Client: The target is a STAS/SEC14 domain-containing protein from Bacteroidota.

Target sequence: MSLPPVTFELKEHYLLVTGHGVRNSLTGMIDSASLIMKMARETNSHKMLVDFRQLQINVRITEAFNIVKTYEKKMPDLRTVLVAAVFESHHRAFASYWQEVSSKRGFTIKVFEDFGEAEKWLLKQD

Starting minibinder sequence: MTPEKLISDFRESLKKIDTAKDNVRFTQDFQKYLEKLRDEGKFTSEEVESMKNQANSILIEKFESS

Structure prediction before any mutation:
Amino acid sequence: MSLPPVTFELKEHYLLVTGHGVRNSLTGMIDSASLIMKMARETNSHKMLVDFRQLQINVRITEAFNIVKTYEKKMPDLRTVLVAAVFESHHRAFASYWQEVSSKRGFTIKVFEDFGEAEKWLLKQD
Amino acid sequence: MTPEKLISDFRESLKKIDTAKDNVRFTQDFQKYLEKLRDEGKFTSEEVESMKNQANSILIEKFESS
């Protein structure tokens, strides 16, 4: 059986989300985000560490704008969640633009290339 | 016991758990138990990773249907 698109682990102070597989479309990115946000709501999680080091993103970098616009329409309550997201360096351009667009639209999404740095930042947030 | 029986028992046990938090915690505990079985040599790493993936899929299936 193949890996599911996302997996979850409840940590003492945050929800750990691990992304798997390949995202080839805006729809794939949004479906995963919707599932993640549903789990955050149902677990009353306001801090998430999102580990995308095993995820392959095959959408254009500019699709990050459409992804964030969809957050505003479908999950505006994502603004109540602090997100530390970890990417491999080959996705840096996508991750950086996603962070920039998210910040301009009022979401707290910070990107990292190191899991330990992401966790340290997230745990320092009150 | 076979991987198939372990997964079937996990699925039936998860049906009896009400809250999302408890569903996630039960799944985590099951996966730790599988890692213990791997460390004891009762299943291969490949078998345990497959079972852990199946457990996660069952959790998500239940969660999506709720």

Consultant: All the structures and binding effects discussed here are predicted by computation, and none is measured.

Client: The first variant carries S57Y, in the binder's helix 3. Ser57 only grazes the target's Met1, Ser2 and Pro4. How does tyrosine fare?

Consultant: It comes out ahead of the starting design in the prediction and becomes the template, the design on which further changes are built and judged. Tyr57 lies against the target's Met1 through Pro4 and hydrogen bonds to the backbone of Ser2 and Leu3. The ring probably gives this N-terminal loop a surface that serine is too small to offer.

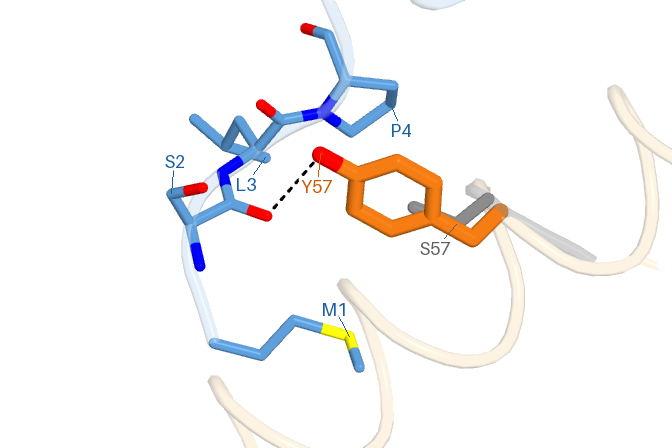
S57Y is shown with the old side chain gray, the new one orange, and target residues Met1 through Pro4 blue. Each close-up shows one of several predicted models, with close polar atoms joined by dashes; some don't hold up in repeat predictions, and the text doesn't count them.

Client: What about K21R, in helix 2? Lys21 rests against the target's Leu10 and Thr43.

Consultant: The change is predicted to be beneficial and is kept. Arg21 retains both contacts and adds a hydrogen bond to the backbone of Thr43, while binder Gln28 gains packing against Leu10. Arginine's broad guanidinium group may reach that backbone more easily than lysine's amine.

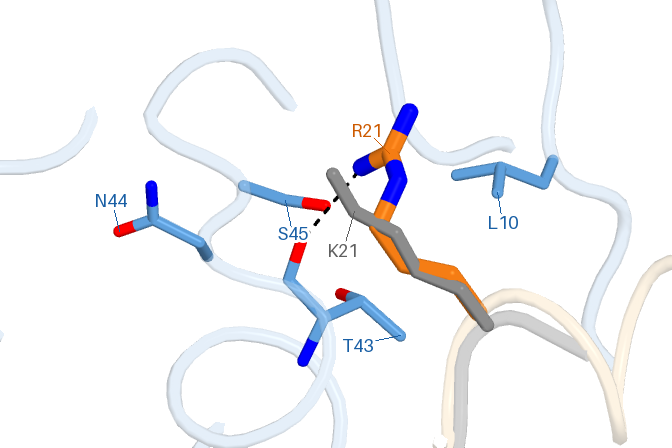
K21R is shown beside target residues Leu10, Thr43, Asn44 and Ser45.

Client: In helix 3, Phe63 contacts the target's Leu35, Lys38, Met39 and Glu42, and its backbone hydrogen bonds to Lys38. What does F63Y do?

Consultant: It scores far below the template. The variant cannot be placed reliably on the target, so its contacts are unknown. The added hydroxyl may be too bulky or too polar for this face of the target's helix.

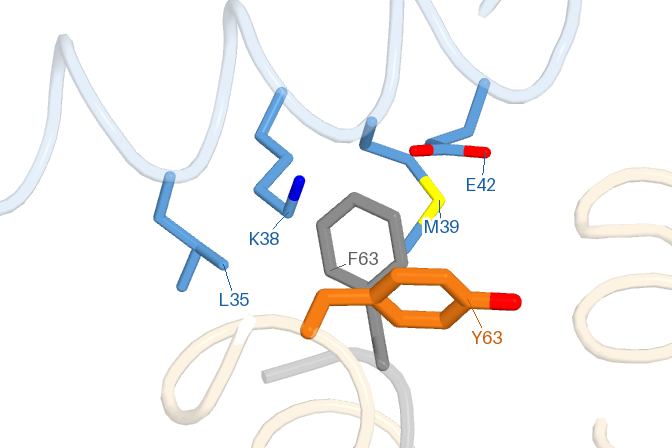
F63Y appears with target residues Leu35, Lys38, Met39 and Glu42.

Client: Its neighbor Glu64 just brushes the target's Leu35 and Lys38. How does E64K compare?

Consultant: This variant comes out behind in the prediction, although Lys64 settles against Leu35. Reversing the charge near the target's positive Lys38 could cost more than that contact returns.

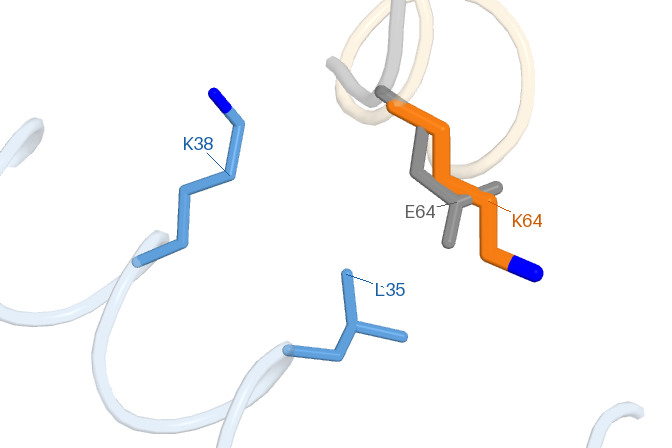
E64K is drawn with target residues Leu35 and Lys38.

Client: And E64F, at the same lightly touching position?

Consultant: It is predicted to be deleterious. Phe64 also meets the target's Leu35, so closer contact there is not enough. Both replacements remove a negative charge near the target's Lys38, which suggests that glutamate contributes electrostatically.

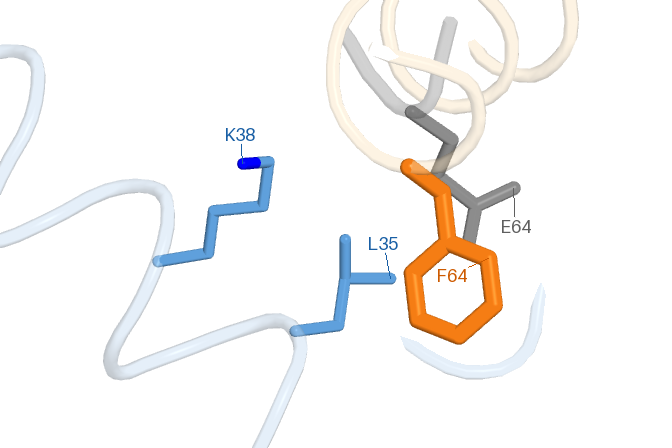
E64F is shown near target residues Leu35 and Lys38.

Client: Arg25, in helix 2, makes only glancing contact with the target's Leu10. What happens with R25V?

Consultant: The variant falls far behind in the prediction and has no dependable binding arrangement. So faint a contact does not explain the loss. Valine's poorer fit to helical structure is one possible factor.

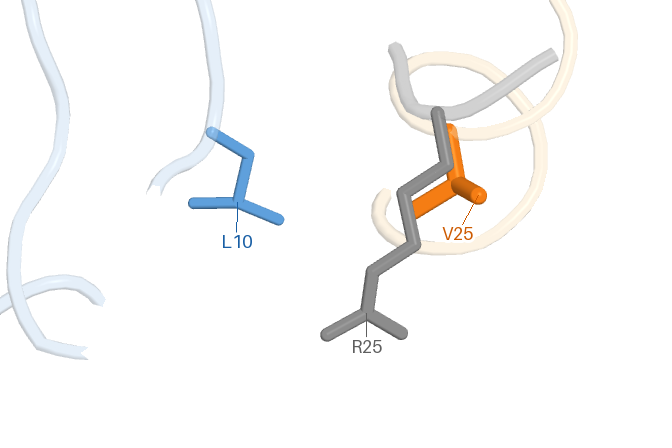
R25V appears beside target residue Leu10.

Client: In helix 3, Asn53 touches the target's Met1 and Leu3 and hydrogen bonds to the Met1 backbone. What about N53Q?

Consultant: It scores below the template. Gln53 keeps Leu3 but loses both the packing and the hydrogen bond with Met1. The extra methylene probably carries the amide out of position.

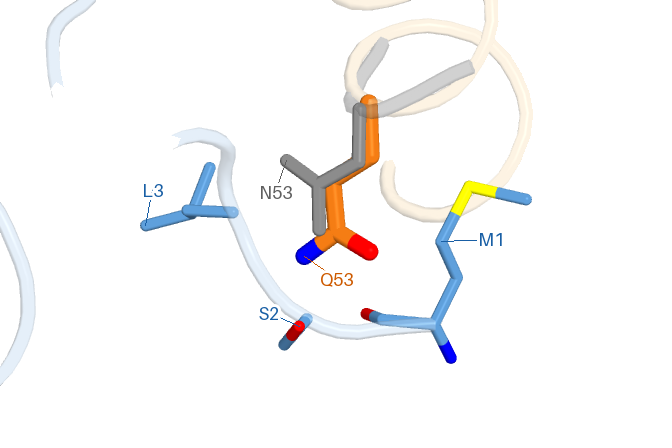
N53Q is drawn with target residues Met1, Ser2 and Leu3.

Client: F63N replaces the ring lying against the target's Leu35, Lys38, Met39 and Glu42. How does that fare?

Consultant: It is predicted to be strongly deleterious, and the binder's placement becomes uncertain. A small polar amide is probably a poor partner for the nonpolar surface of Leu35 and Met39.

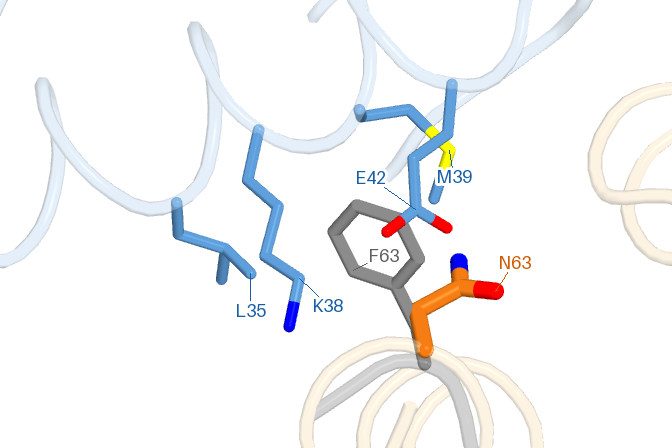
F63N is laid onto the earlier design's pose, with target residues Leu35, Lys38, Met39 and Glu42.

Client: What of E64P, where glutamate skims the target's Leu35 and Lys38?

Consultant: That scores far below the template, with no trustworthy model of the complex. Besides removing the charge, proline lacks the backbone hydrogen a helix uses for bonding, so it may distort the end of helix 3 beside binder Phe63.

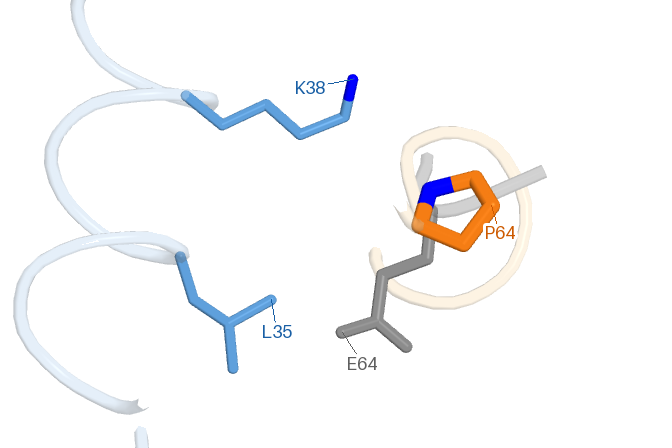
E64P is shown with target residues Leu35 and Lys38.

Client: Gln28, in helix 2, lies against the target's Glu9 and Leu10 and hydrogen bonds to the Leu10 backbone. What does Q28T give?

Consultant: It comes out far behind in the prediction, and no reliable contacts can be assigned. Threonine is probably too short to reach the backbone of that target strand, and its branched side chain is less suited to a helix.

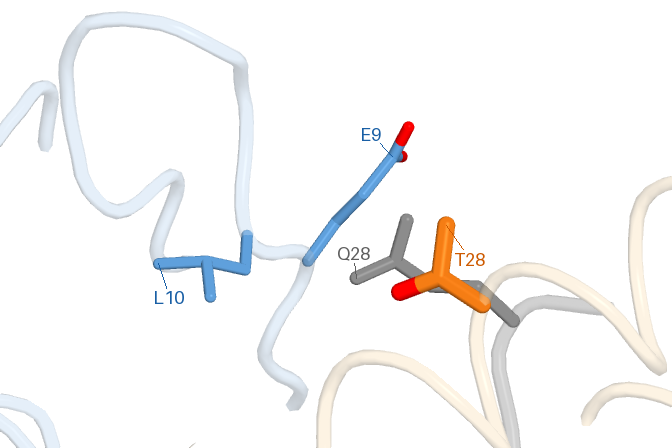
Q28T appears with target residues Glu9 and Leu10.

Client: Ser13, in helix 1, has no consistent contact with the target. How about S13K?

Consultant: The variant scores above the template and replaces it. Lys13 has no consistent target contact either, so the interface does not explain the gain. Lysine favors helices more than serine does and might steady the binder's fold.

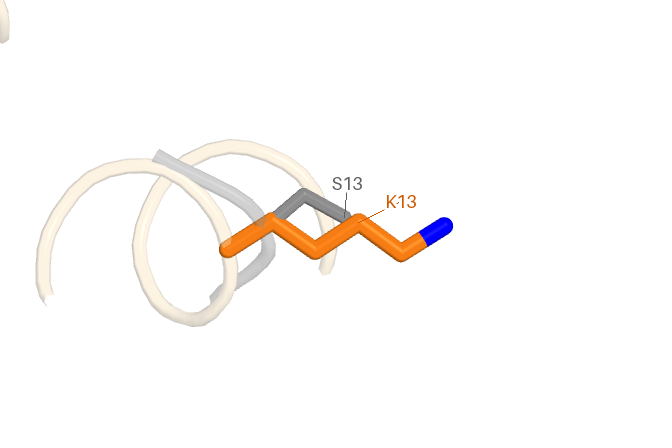
S13K is shown with no target residue close enough to be drawn.

Client: Asn56, in helix 3, sits against the target's Pro4 and Thr7. What is the effect of N56D?

Consultant: It is predicted to be deleterious. Asp56 touches the same residues, while binder Asn53 loses its contact with the target's Ser2. With the shape nearly unchanged, the likely cost is partly burying a charge or losing the amide's hydrogen bond donor.

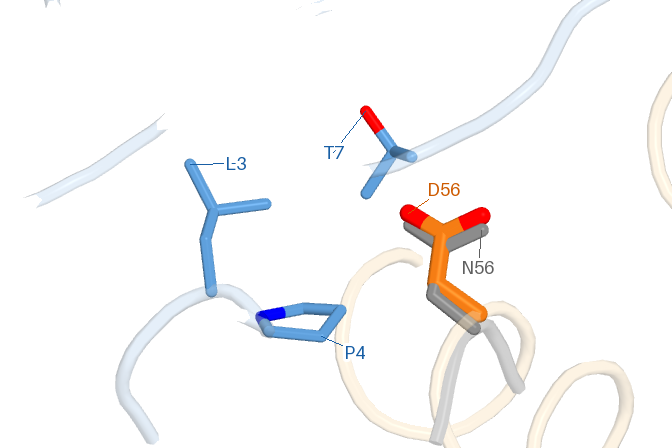
N56D is drawn beside target residues Leu3, Pro4 and Thr7.

Client: One turn along, Ile60 contacts the target's Pro4 and Leu35. How does I60V do?

Consultant: Valine comes out behind in the prediction. It keeps Pro4 and meets the target's Phe8 in place of Leu35, while binder Asn53 loses packing against the target's Met1 and Ser2. The shorter side chain may be unable to bridge the target's loop and helix.

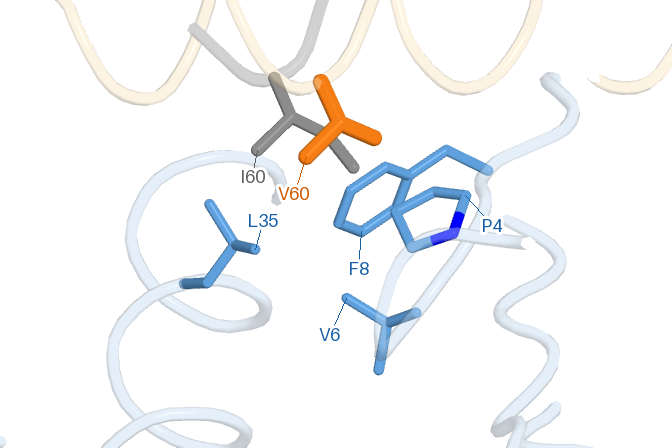
I60V appears among target residues Pro4, Val6, Phe8 and Leu35.

Client: In the current template, Phe63 rests on the target's Met39 and Glu42. What happens with F63V?

Consultant: It scores far above the template and is carried forward. Val63 nestles against the target's Leu35, Lys38 and Met39. Binder Leu59 now reaches Met39 as well, and binder Ser66 hydrogen bonds to Glu42. A compact nonpolar side chain probably lets the helices fit more closely, whereas tyrosine is too large and asparagine, though small, is too polar.

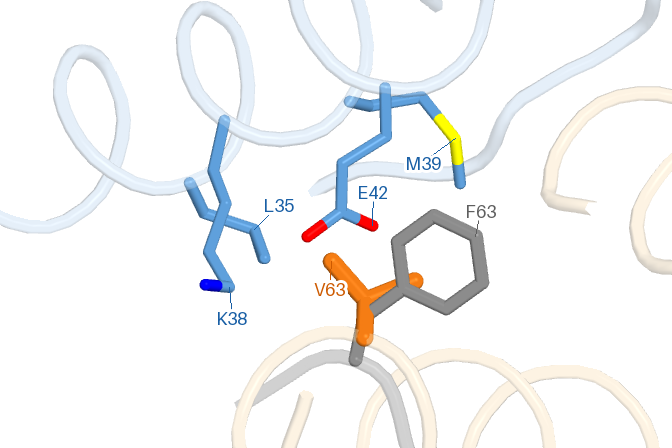
F63V is shown with target residues Leu35, Lys38, Met39 and Glu42.

Client: With Val63 against the target's Leu35, Lys38 and Met39, what does V63Y do?

Consultant: The change is predicted to be strongly deleterious. Tyr63 touches Lys38, Met39 and Glu42 on the target but misses Leu35, and the new contacts of binder Leu59 and Ser66 disappear. That supports the idea that a ring here holds the neighboring binder residues away.

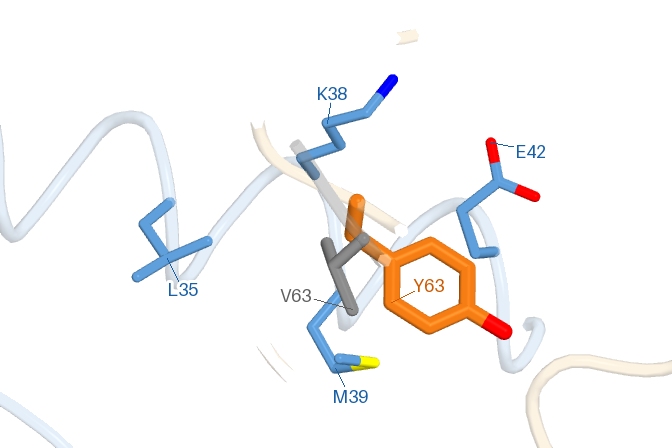
V63Y is drawn beside target residues Leu35, Lys38, Met39 and Glu42.

Client: Tyr57 now covers the target's Met1, Leu3 and Pro4 and hydrogen bonds to the Leu3 backbone. What about Y57T?

Consultant: It lands far behind in the prediction. Thr57 only grazes Pro4, and binder Asn53 loses packing against the target's Met1 and Ser2. A new hydrogen bond from the binder's Val63 backbone to the target's Lys38 does not compensate. Like serine, threonine has a hydroxyl but apparently lacks the reach and surface this loop needs.

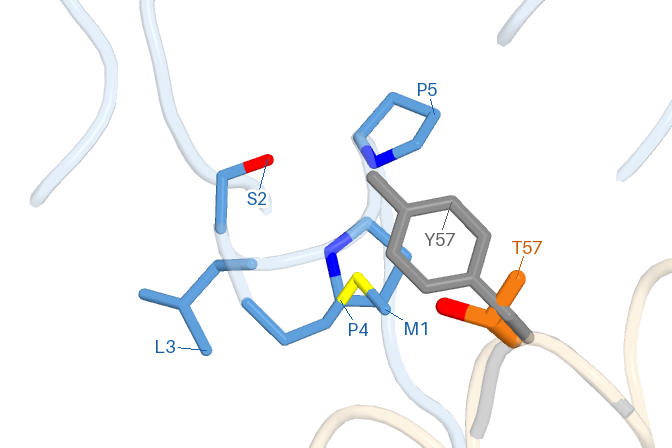
Y57T appears with target residues Met1 through Pro5.

Client: L14F+Q31K changes helices 1 and 2 together. Neither Leu14 nor Gln31 has a lasting target contact. How does the pair fare?

Consultant: It comes out ahead in the prediction, and both changes enter the template. Phe14 has no lasting target contact, Lys31 brushes the target's Phe8, and the binder's Val63 backbone gains a hydrogen bond to the target's Lys38. Packing within the binder might improve, but the contacts explain little, and neither change can be credited alone.

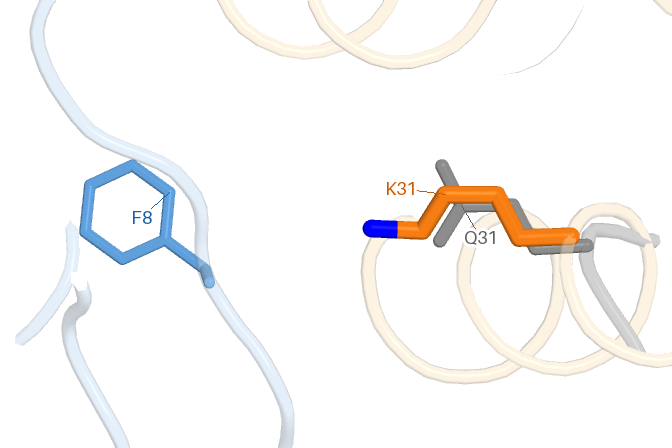
Q31K is shown beside target residue Phe8.

Client: Ala20, in helix 2, sits against the target's Glu42 and Thr43. What is predicted for A20H?

Consultant: It scores far below the template. His20 keeps only Glu42. Binder Arg21 loses packing against Thr43, binder Val24 trades the target's Glu9 for Thr43, and the target's Ser2 loses binder Asn53 while its backbone gains a hydrogen bond with binder Tyr57. Such scattered shifts suggest that histidine crowds a tight spot and nudges the whole binder.

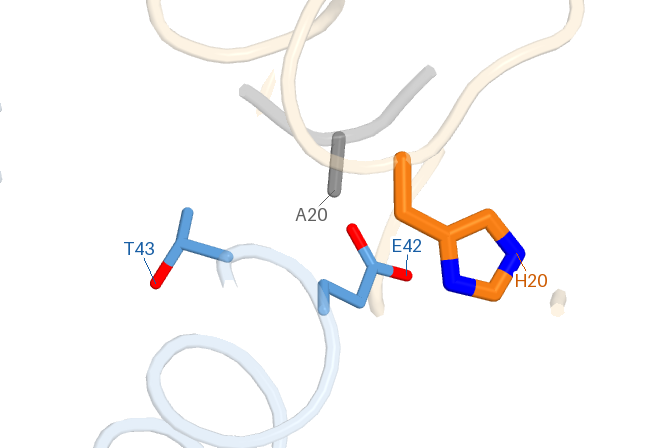
A20H is drawn with target residues Glu42 and Thr43.

Client: And I60M, where isoleucine spans the target's Pro4 and Leu35?

Consultant: That is predicted to be deleterious. Met60 keeps both contacts and adds the target's Val6, and binder Tyr57 gains a hydrogen bond to the target's Ser2 backbone. However, binder Asn53 loses Ser2, and binder Val63 loses the target's Met39. Since valine also falls behind, isoleucine's particular length and shape seem to matter more than nonpolar character alone.

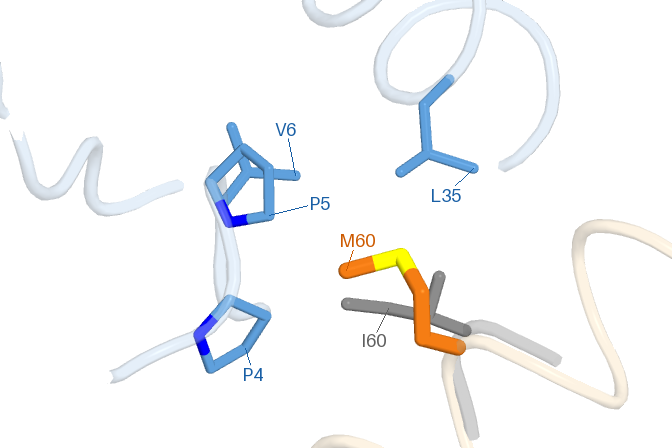
I60M appears among target residues Pro4, Pro5, Val6 and Leu35.

Client: Which design is best overall?

Consultant: The one carrying S13K+L14F+K21R+Q31K+S57Y+F63V. It comes out far ahead of the starting design in the prediction, and its interface is modelled with confidence.

Final sequence: MTPEKLISDFREKFKKIDTARDNVRFTQDFKKYLEKLRDEGKFTSEEVESMKNQANYILIEKVESS

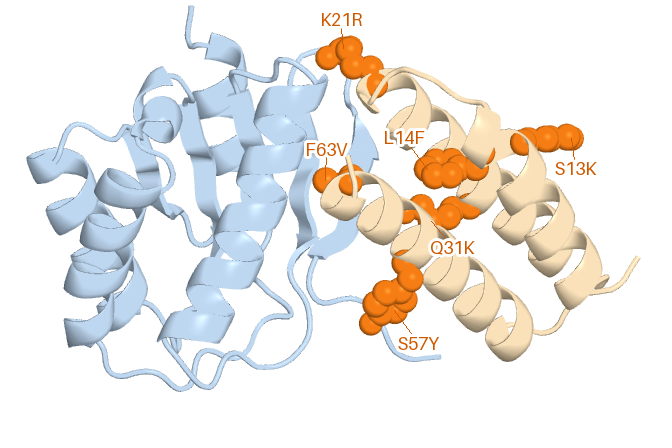
The whole final complex is shown with the target pale blue, the binder pale orange, and side chains that differ from the start as orange spheres.

Client: So what does this target want from a binder?

Consultant: The predictions favor two helices that combine closely fitted packing with hydrogen bonds to the target's backbone. On binder helix 3, they favor a large aromatic hydrogen bond partner, Tyr57, along the target's N-terminal loop, supported by the short neutral amides Asn53 and Asn56. Further along, branched nonpolar side chains do best. Binder Ile60 bridges the target's Pro4 and Leu35, and compact Val63, the source of the largest predicted gain, fits against the target's Leu35, Lys38 and Met39 while binder Leu59 and Ser66 join in.

On binder helix 2, they favor small Ala20 beside the target's Glu42 and Thr43, with Val24 against the target's strand and Met39. The long polar side chains of binder Arg21 and Gln28 reach the target backbone at Thr43 and Leu10, respectively. Binder Arg25 and Glu64 are worth retaining despite their modest contacts, and Lys13 and the pair of Phe14 and Lys31 are favored for reasons the interface leaves unclear.

Within the binder, the predictions argue against rings or a polar amide at 63, bulk at 20, short side chains at 28 and 57, a longer amide at 53, a negative charge at 56, and a shorter or longer side chain at 60. They also strongly disfavor valine at 25 and proline at 64. An added contact is no guarantee of better predicted binding, so each change is best judged together with what its neighbors gain or lose.